Interviewer: The target is a response regulator receiver protein from Desulfotignum, possibly just one domain of it: MGLKILLVDDEQEFVETLSERLQMRDMDTHAVFDGKTALAQVQSHPPQVLIIDLKMPGMDGIQVLQQVKQTHPFIQVIVLTGHGSEKDRKTCMDLGAYAYFQKPVDIDQLNTAIRQSHEKTLTDPRDSMGFGRPVDKGFYQP

The starting design is a 79-residue minibinder: MSAIEFLRRAVKKFAKEGDDKPQASAIYWLALELIQDGDKKAAKKEIEKLKKVFKKLKKQGYKFNFDLVIKQLEERLKQ

Predicted complex (target, then binder):
Amino acid sequence: MGLKILLVDDEQEFVETLSERLQMRDMDTHAVFDGKTALAQVQSHPPQVLIIDLKMPGMDGIQVLQQVKQTHPFIQVIVLTGHGSEKDRKTCMDLGAYAYFQKPVDIDQLNTAIRQSHEKTLTDPRDSMGFGRPVDKGFYQP
Amino acid sequence: MSAIEFLRRAVKKFAKEGDDKPQASAIYWLALELIQDGDKKAAKKEIEKLKKVFKKLKKQGYKFNFDLVIKQLEERLKQ
Repeated sequence: MGLKILLVDDEQEFVETLSERLQMRDMDTHAVFDGKTALAQVQSHPPQVLIIDLKMPGMDGIQVLQQVKQTHPFIQVIVLTGHGSEKDRKTCMDLGAYAYFQKPVDIDQLNTAIRQSHEKTLTDPRDSMGFGRPVDKGFYQP
Repeated sequence: MSAIEFLRRAVKKFAKEGDDKPQASAIYWLALELIQDGDKKAAKKEIEKLKKVFKKLKKQGYKFNFDLVIKQLEERLKQ
């Protein structure tokens, strides 16, 4: 069984399609459609990687990111959003997101980021301060 | 290589190198895998190691909720 991935996006058809594509790449992928459900799922079945959209009804993705890094600091968070500013990107990276992507995203690029994010929790000794420290990965390209 | 075997090697590597944050991460995921595998005795040992590494991380200025992480692992171990 591959890496455990939780996808969070209110666009159900998009996230279900993305989930299927990641499953074909040997990922154990689950999809939920709002931030409150995402936090409940993280609590009961912590994923290794969380992929979140920022603009969702109710609890937004920045709130999800912040809470997850506070209570489950070893979960890697990747932001994948259709609506985001440079300010949003900087905020997410400062809160500890591993990477930030604008939709649409290349599935091979996303797969690489997912696998590298989990490997880096096991290989990168340089984060001497708490969770939320940004790293320059070069994954966000305008 | 199994997830447990990989994580055990990672824990040993980071312990030898003195890299507390990646060691804590490896121990956390190892404990979860051992719980899921039903090896509660081994999981308990890894949780005790994690507590020791968390003491070092607290001294280094890390501020996430260490006690909550430990409590959550111990609750899962009981179920």

Where do they meet?

Designer: The binder's second helix lies against target Phe74, in a loop, and reaches the stretch from Thr121 to Pro125. Its first helix meets target Leu122, and its fourth sits by Gln43, Pro46 and Thr71. All structures and binding outcomes here are computed, not measured.

Interviewer: Each variant is compared with the template, the best design so far. What does F54Y do?

Designer: Predicted binding is greatly reduced. Phe54, in the binder's third helix, rests against target Phe74, and with tyrosine the model cannot place the binder reliably. The added hydroxyl may be hard to accommodate in a nonpolar contact.

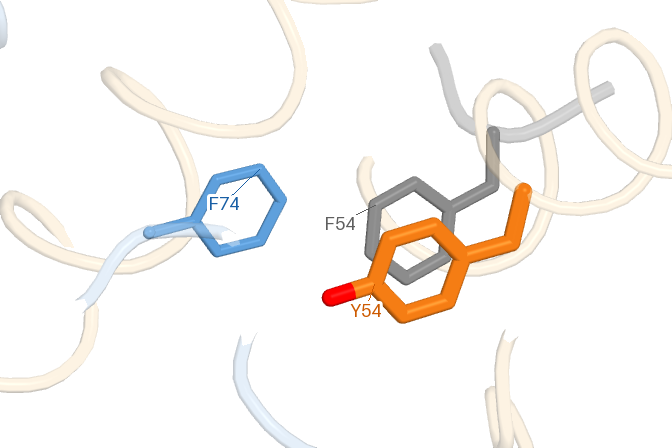
F54Y beside target Phe74, with the old side chain gray, the new one orange and target residues blue. These views use one predicted model apiece and draw its polar contacts as dashes; only those that persist from model to model count as bonds in the text.

Interviewer: And K21Y, in the second helix?

Designer: It is a far better predicted binder and becomes the template. Lysine only grazes target Phe74 and Asp127, whereas tyrosine lies against Phe74 and hydrogen-bonds to the Pro73 backbone. A ring probably covers that aromatic surface better than a flexible, charged chain.

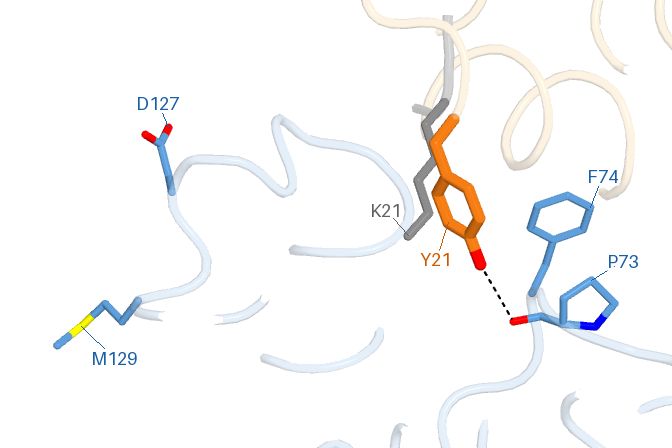
K21Y with target Pro73, Phe74, Asp127 and Met129.

Interviewer: What about R76L, in the fourth helix?

Designer: The modelled interaction gets much stronger, so Leu76 joins the template. Arginine hydrogen-bonds to the backbone of target Gln43 and Ser44 and touches Pro46. Leucine gives up those bonds and nestles against Ser44 and Pro46, where a compact nonpolar group plausibly fits better. Binder Tyr21 also trades its Pro73 bond for contact with target Thr123, Asp124 and Pro125, so the benefit may not be entirely local.

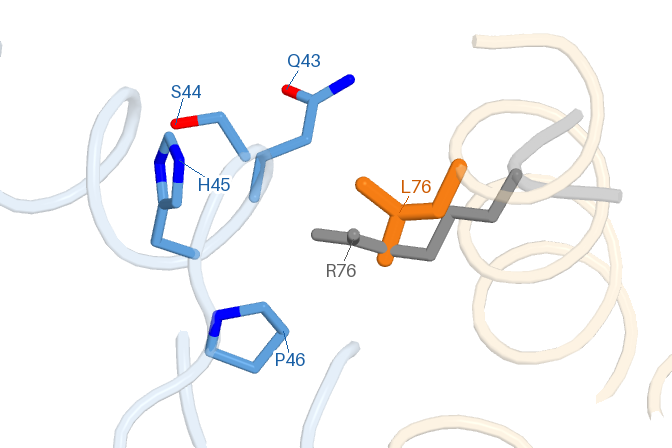
R76L with target Gln43, Ser44, His45 and Pro46.

Interviewer: How does N65T fare, in the loop before that helix?

Designer: It underperforms badly in silico. The backbone hydrogen bond to target Gln70 survives, but binder Phe64 loses Gln70 and binder Val69 loses target Thr71. Branched threonine may change how the loop sits.

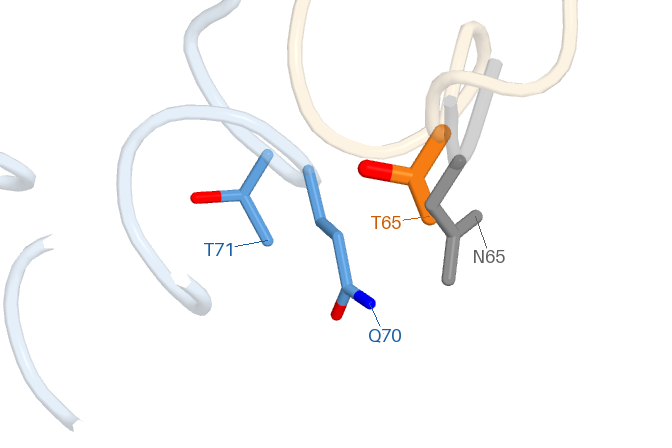
N65T with target Gln70 and Thr71.

Interviewer: And N65S?

Designer: That is a poorer predicted binder, though by a smaller margin. Serine keeps the backbone bond and adds another hydrogen bond to target Gln70, yet binder Val69 again leaves target Thr71. Both results suggest that asparagine helps position the neighbouring residues, and the template retains it.

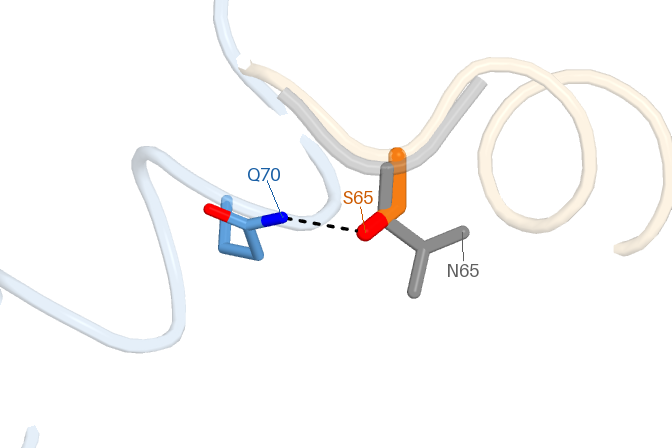
N65S beside target Gln70.

Interviewer: What happens with Y21F?

Designer: Predicted binding drops sharply. Phenylalanine holds target Phe74 but loses Thr123, Asp124 and Pro125. Hydrogen bonds from binder Gln60 and Tyr62 to target Arg126 and Asp124 also disappear. Only a hydroxyl is removed, so I infer that it helps organize this target loop.

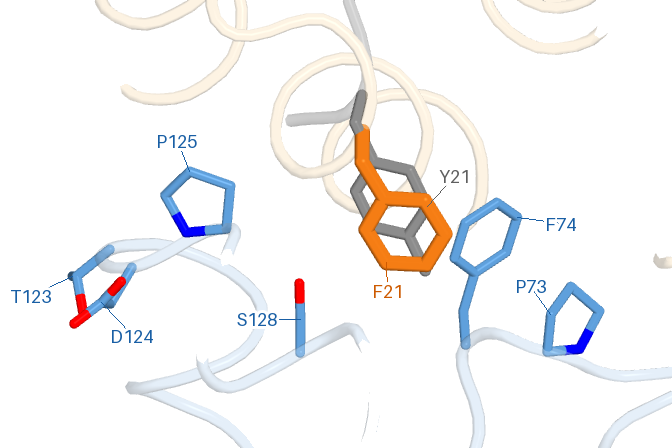
Y21F with target Pro73, Phe74, Thr123, Asp124, Pro125 and Ser128.

Interviewer: What about A26E, in the second helix?

Designer: By the model, it is much less likely to bind. Glutamate presses against target Leu122, which alanine only brushes, while binder Phe6 loses Leu122 and binder Ser25 loses its hydrogen bond to target Thr121. A long, charged side chain probably crowds this nonpolar spot.

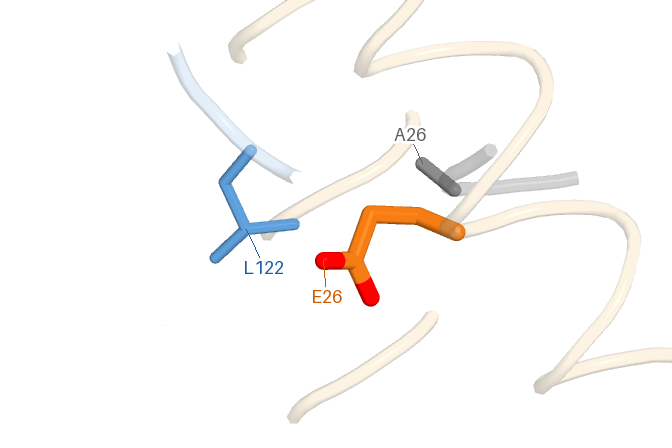
A26E beside target Leu122.

Interviewer: Y21K restores the starting residue. What follows?

Designer: The modelled interaction gets far weaker. Tyrosine bridges target Phe74 and the Thr123 to Pro125 stretch, and with lysine no dependable arrangement emerges. Leu76 apparently cannot compensate, and Tyr21 stays.

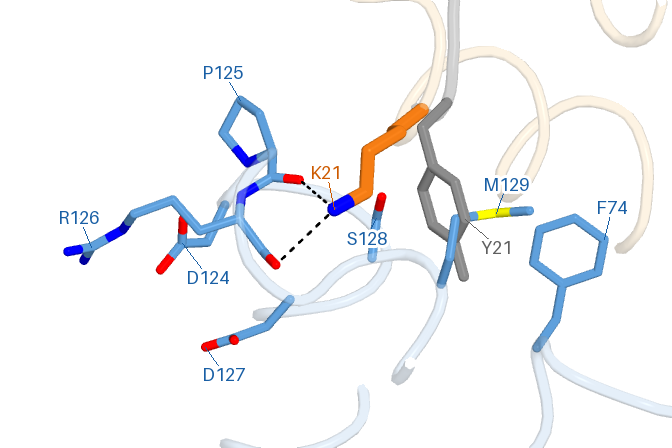
Y21K with target Phe74 and the stretch from Asp124 to Met129.

Interviewer: And D19Y, in the loop before the second helix?

Designer: It outperforms the template in silico and replaces it. Neither side chain holds a steady target contact in this comparison, though binder Tyr62 gains packing against target Asp124. The effect may be indirect; the contacts don't establish a cause.

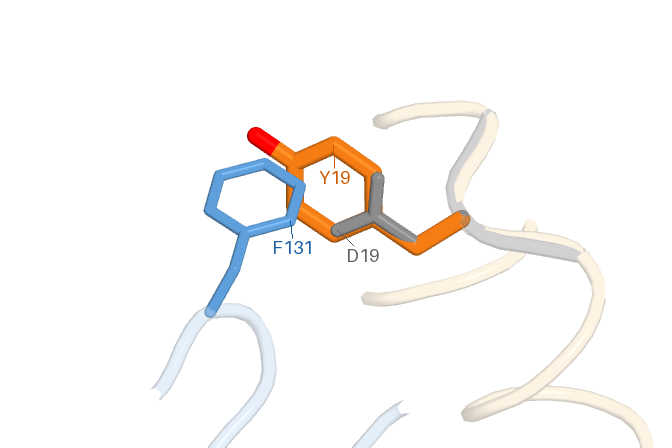
D19Y with target Phe131, the old binder laid onto the new pose.

Interviewer: What does S25A do, in the second helix?

Designer: Predicted binding is reduced. Alanine still touches target Phe74 and Leu122 but cannot make serine's hydrogen bond to the Thr121 backbone. Binder Ala24 also loses target Phe74. The small hydroxyl seems to help seat the helix.

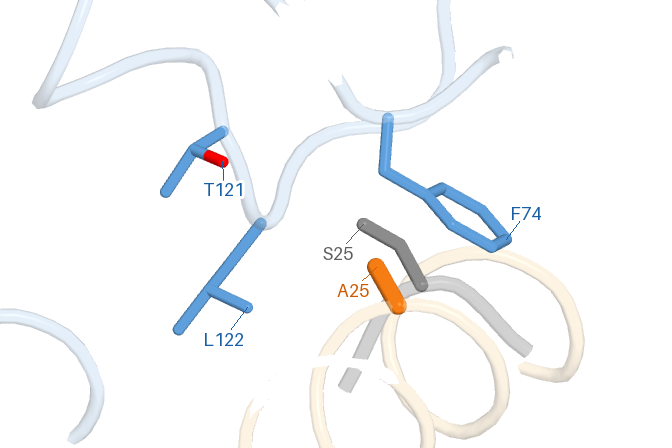
S25A with target Phe74, Thr121 and Leu122.

Interviewer: How about Y62E, in the loop after the third helix?

Designer: It is a much poorer predicted binder. Tyrosine hydrogen-bonds to target Asp124 and lies against both it and Arg126, while glutamate makes no lasting contact. The binder shifts, and its Tyr21 loses target Thr123 through Pro125. Losing the ring and bringing negative charge near Asp124 could both contribute.

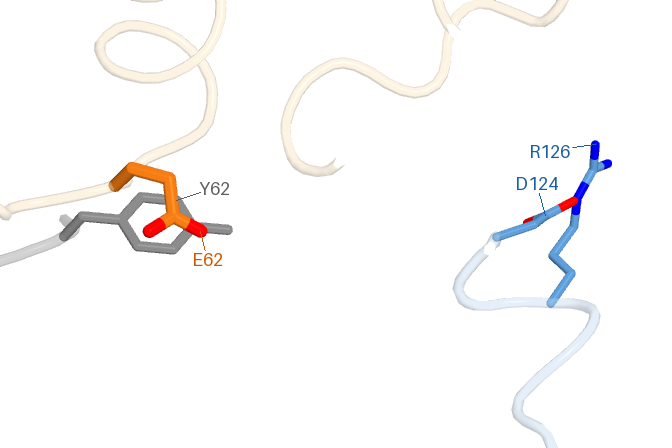
Y62E with target Asp124 and Arg126.

Interviewer: And W29F, back in the second helix?

Designer: This variant is far less likely to bind, by the model. Tryptophan spans target Pro47, Gln48, Phe74, Ile75 and Thr121. Phenylalanine keeps only Gln48 and Phe74 and picks up His118. The binder repositions, gaining a salt bridge from its Glu33 to target Lys4 but losing Tyr21's hold on target Thr123 through Pro125. The smaller ring probably underfills the site.

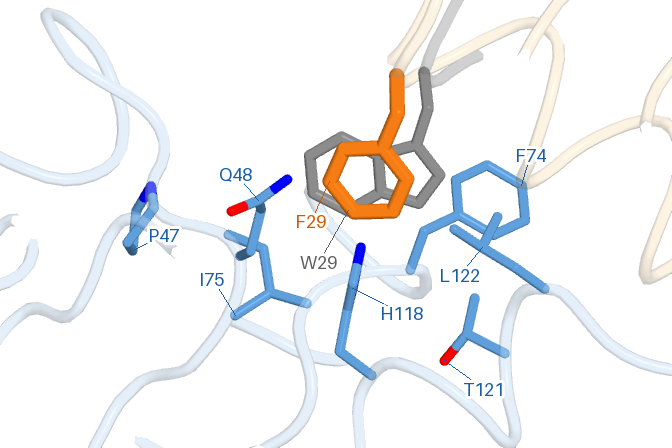
W29F with target Pro47, Gln48, Phe74, Ile75, His118, Thr121 and Leu122.

Interviewer: What comes of K13R, in the first helix?

Designer: The modelled interaction gets weaker. Lysine has no stable target contact, and arginine merely skims target Thr123 and Pro125. Farther away, binder Val69 and Gln72 lose packing against target Thr71 and Gln43, for no evident reason.

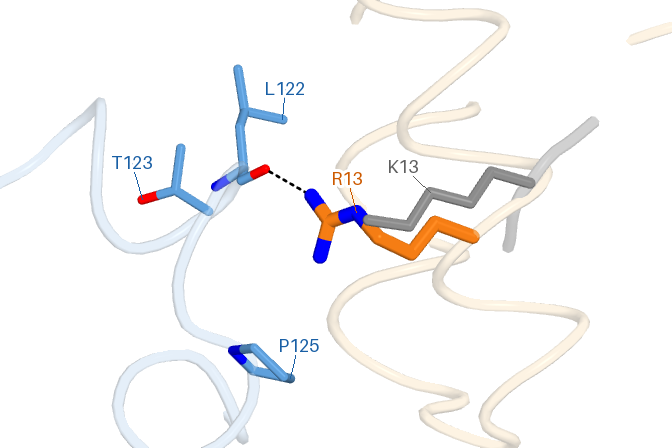
K13R with target Leu122, Thr123 and Pro125.

Interviewer: And L7Y, in the same helix?

Designer: It underperforms in silico. Leucine lightly touches target Leu122, whereas tyrosine contacts Met1 and Leu122 and hydrogen-bonds to Gln48 and His118. However, the binder moves, and its Tyr21 lets go of target Thr123 through Pro125. The new contacts seem not to repay that loss.

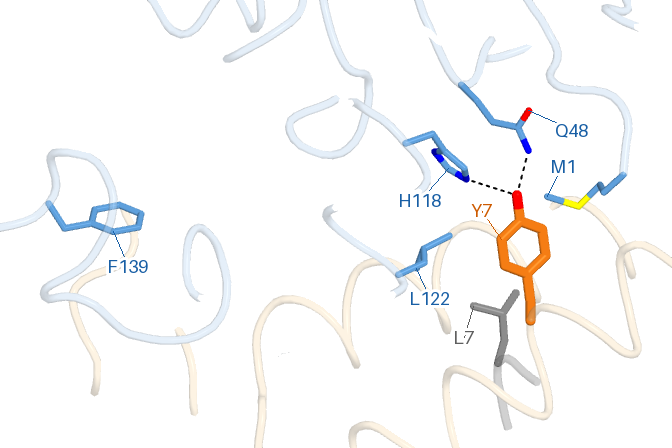
L7Y with target Met1, Gln48, His118, Leu122 and Phe139.

Interviewer: What about its neighbour, with F6H?

Designer: That makes a poorer predicted binder. Phenylalanine leans on target Leu122, while histidine finds no consistent partner. A smaller, more polar ring is presumably a worse match for leucine.

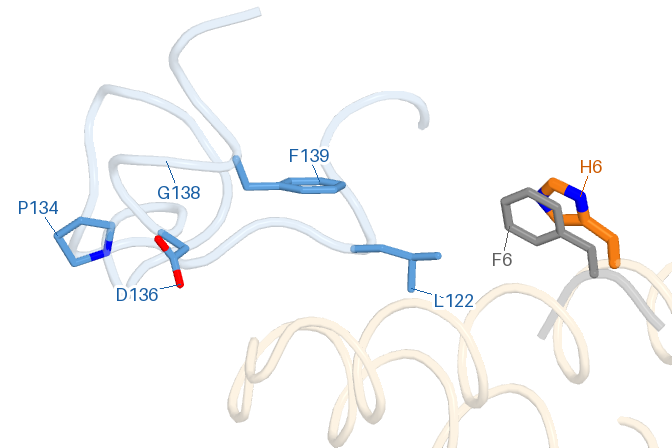
F6H with target Leu122, Pro134, Asp136, Gly138 and Phe139.

Interviewer: How does A24V do, in the second helix?

Designer: Predicted binding is reduced by a wide margin. Both residues touch target Phe74, but with valine the binder shifts and its Tyr21 loses target Thr123 through Pro125. There seems to be too little room for a branched side chain.

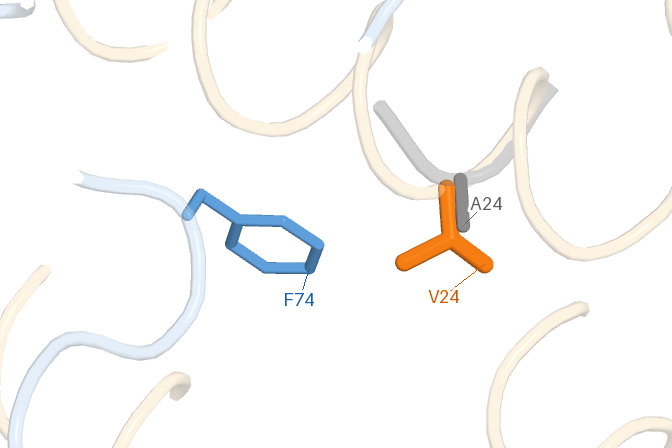
A24V beside target Phe74.

Interviewer: Which design comes out best overall?

Designer: The one carrying D19Y/K21Y/R76L, a far better predicted binder than the start, with a confidently modelled interface: MSAIEFLRRAVKKFAKEGYDYPQASAIYWLALELIQDGDKKAAKKEIEKLKKVFKKLKKQGYKFNFDLVIKQLEELLKQ

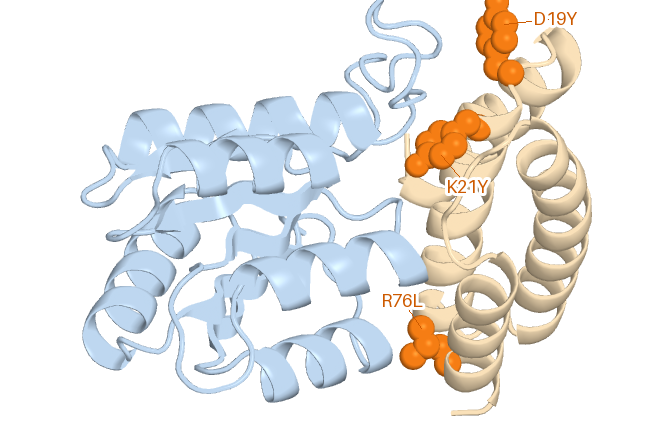
The final complex, with the target pale blue, the binder pale orange and side chains that differ from the start as orange spheres.

Interviewer: So what does this target want from a binder?

Designer: The predictions favor surrounding target Phe74 with aromatic side chains: tyrosine at binder position 21, tryptophan at 29 and phenylalanine at 54. Small residues suit the same helix as Tyr21 and Trp29, with alanine at 24 and 26 and serine at 25 to bond to the target's Thr121 backbone. Binder Phe6 covers target Leu122, while Tyr21 and Tyr62 hold the target's loop from Thr123 to Arg126. Across the site, the model prefers asparagine at binder position 65, beside target Gln70, and leucine at 76, against Ser44 and Pro46. Tyrosine at 19 helps without a steady contact.

The predictions argue against extra bulk at binder positions 7 and 24, glutamate at 26 or 62, and assuming that aromatic rings are interchangeable. New hydrogen bonds or salt bridges are no guarantee of better predicted binding, particularly when they come with a shift that pulls binder Tyr21 off the target's loop.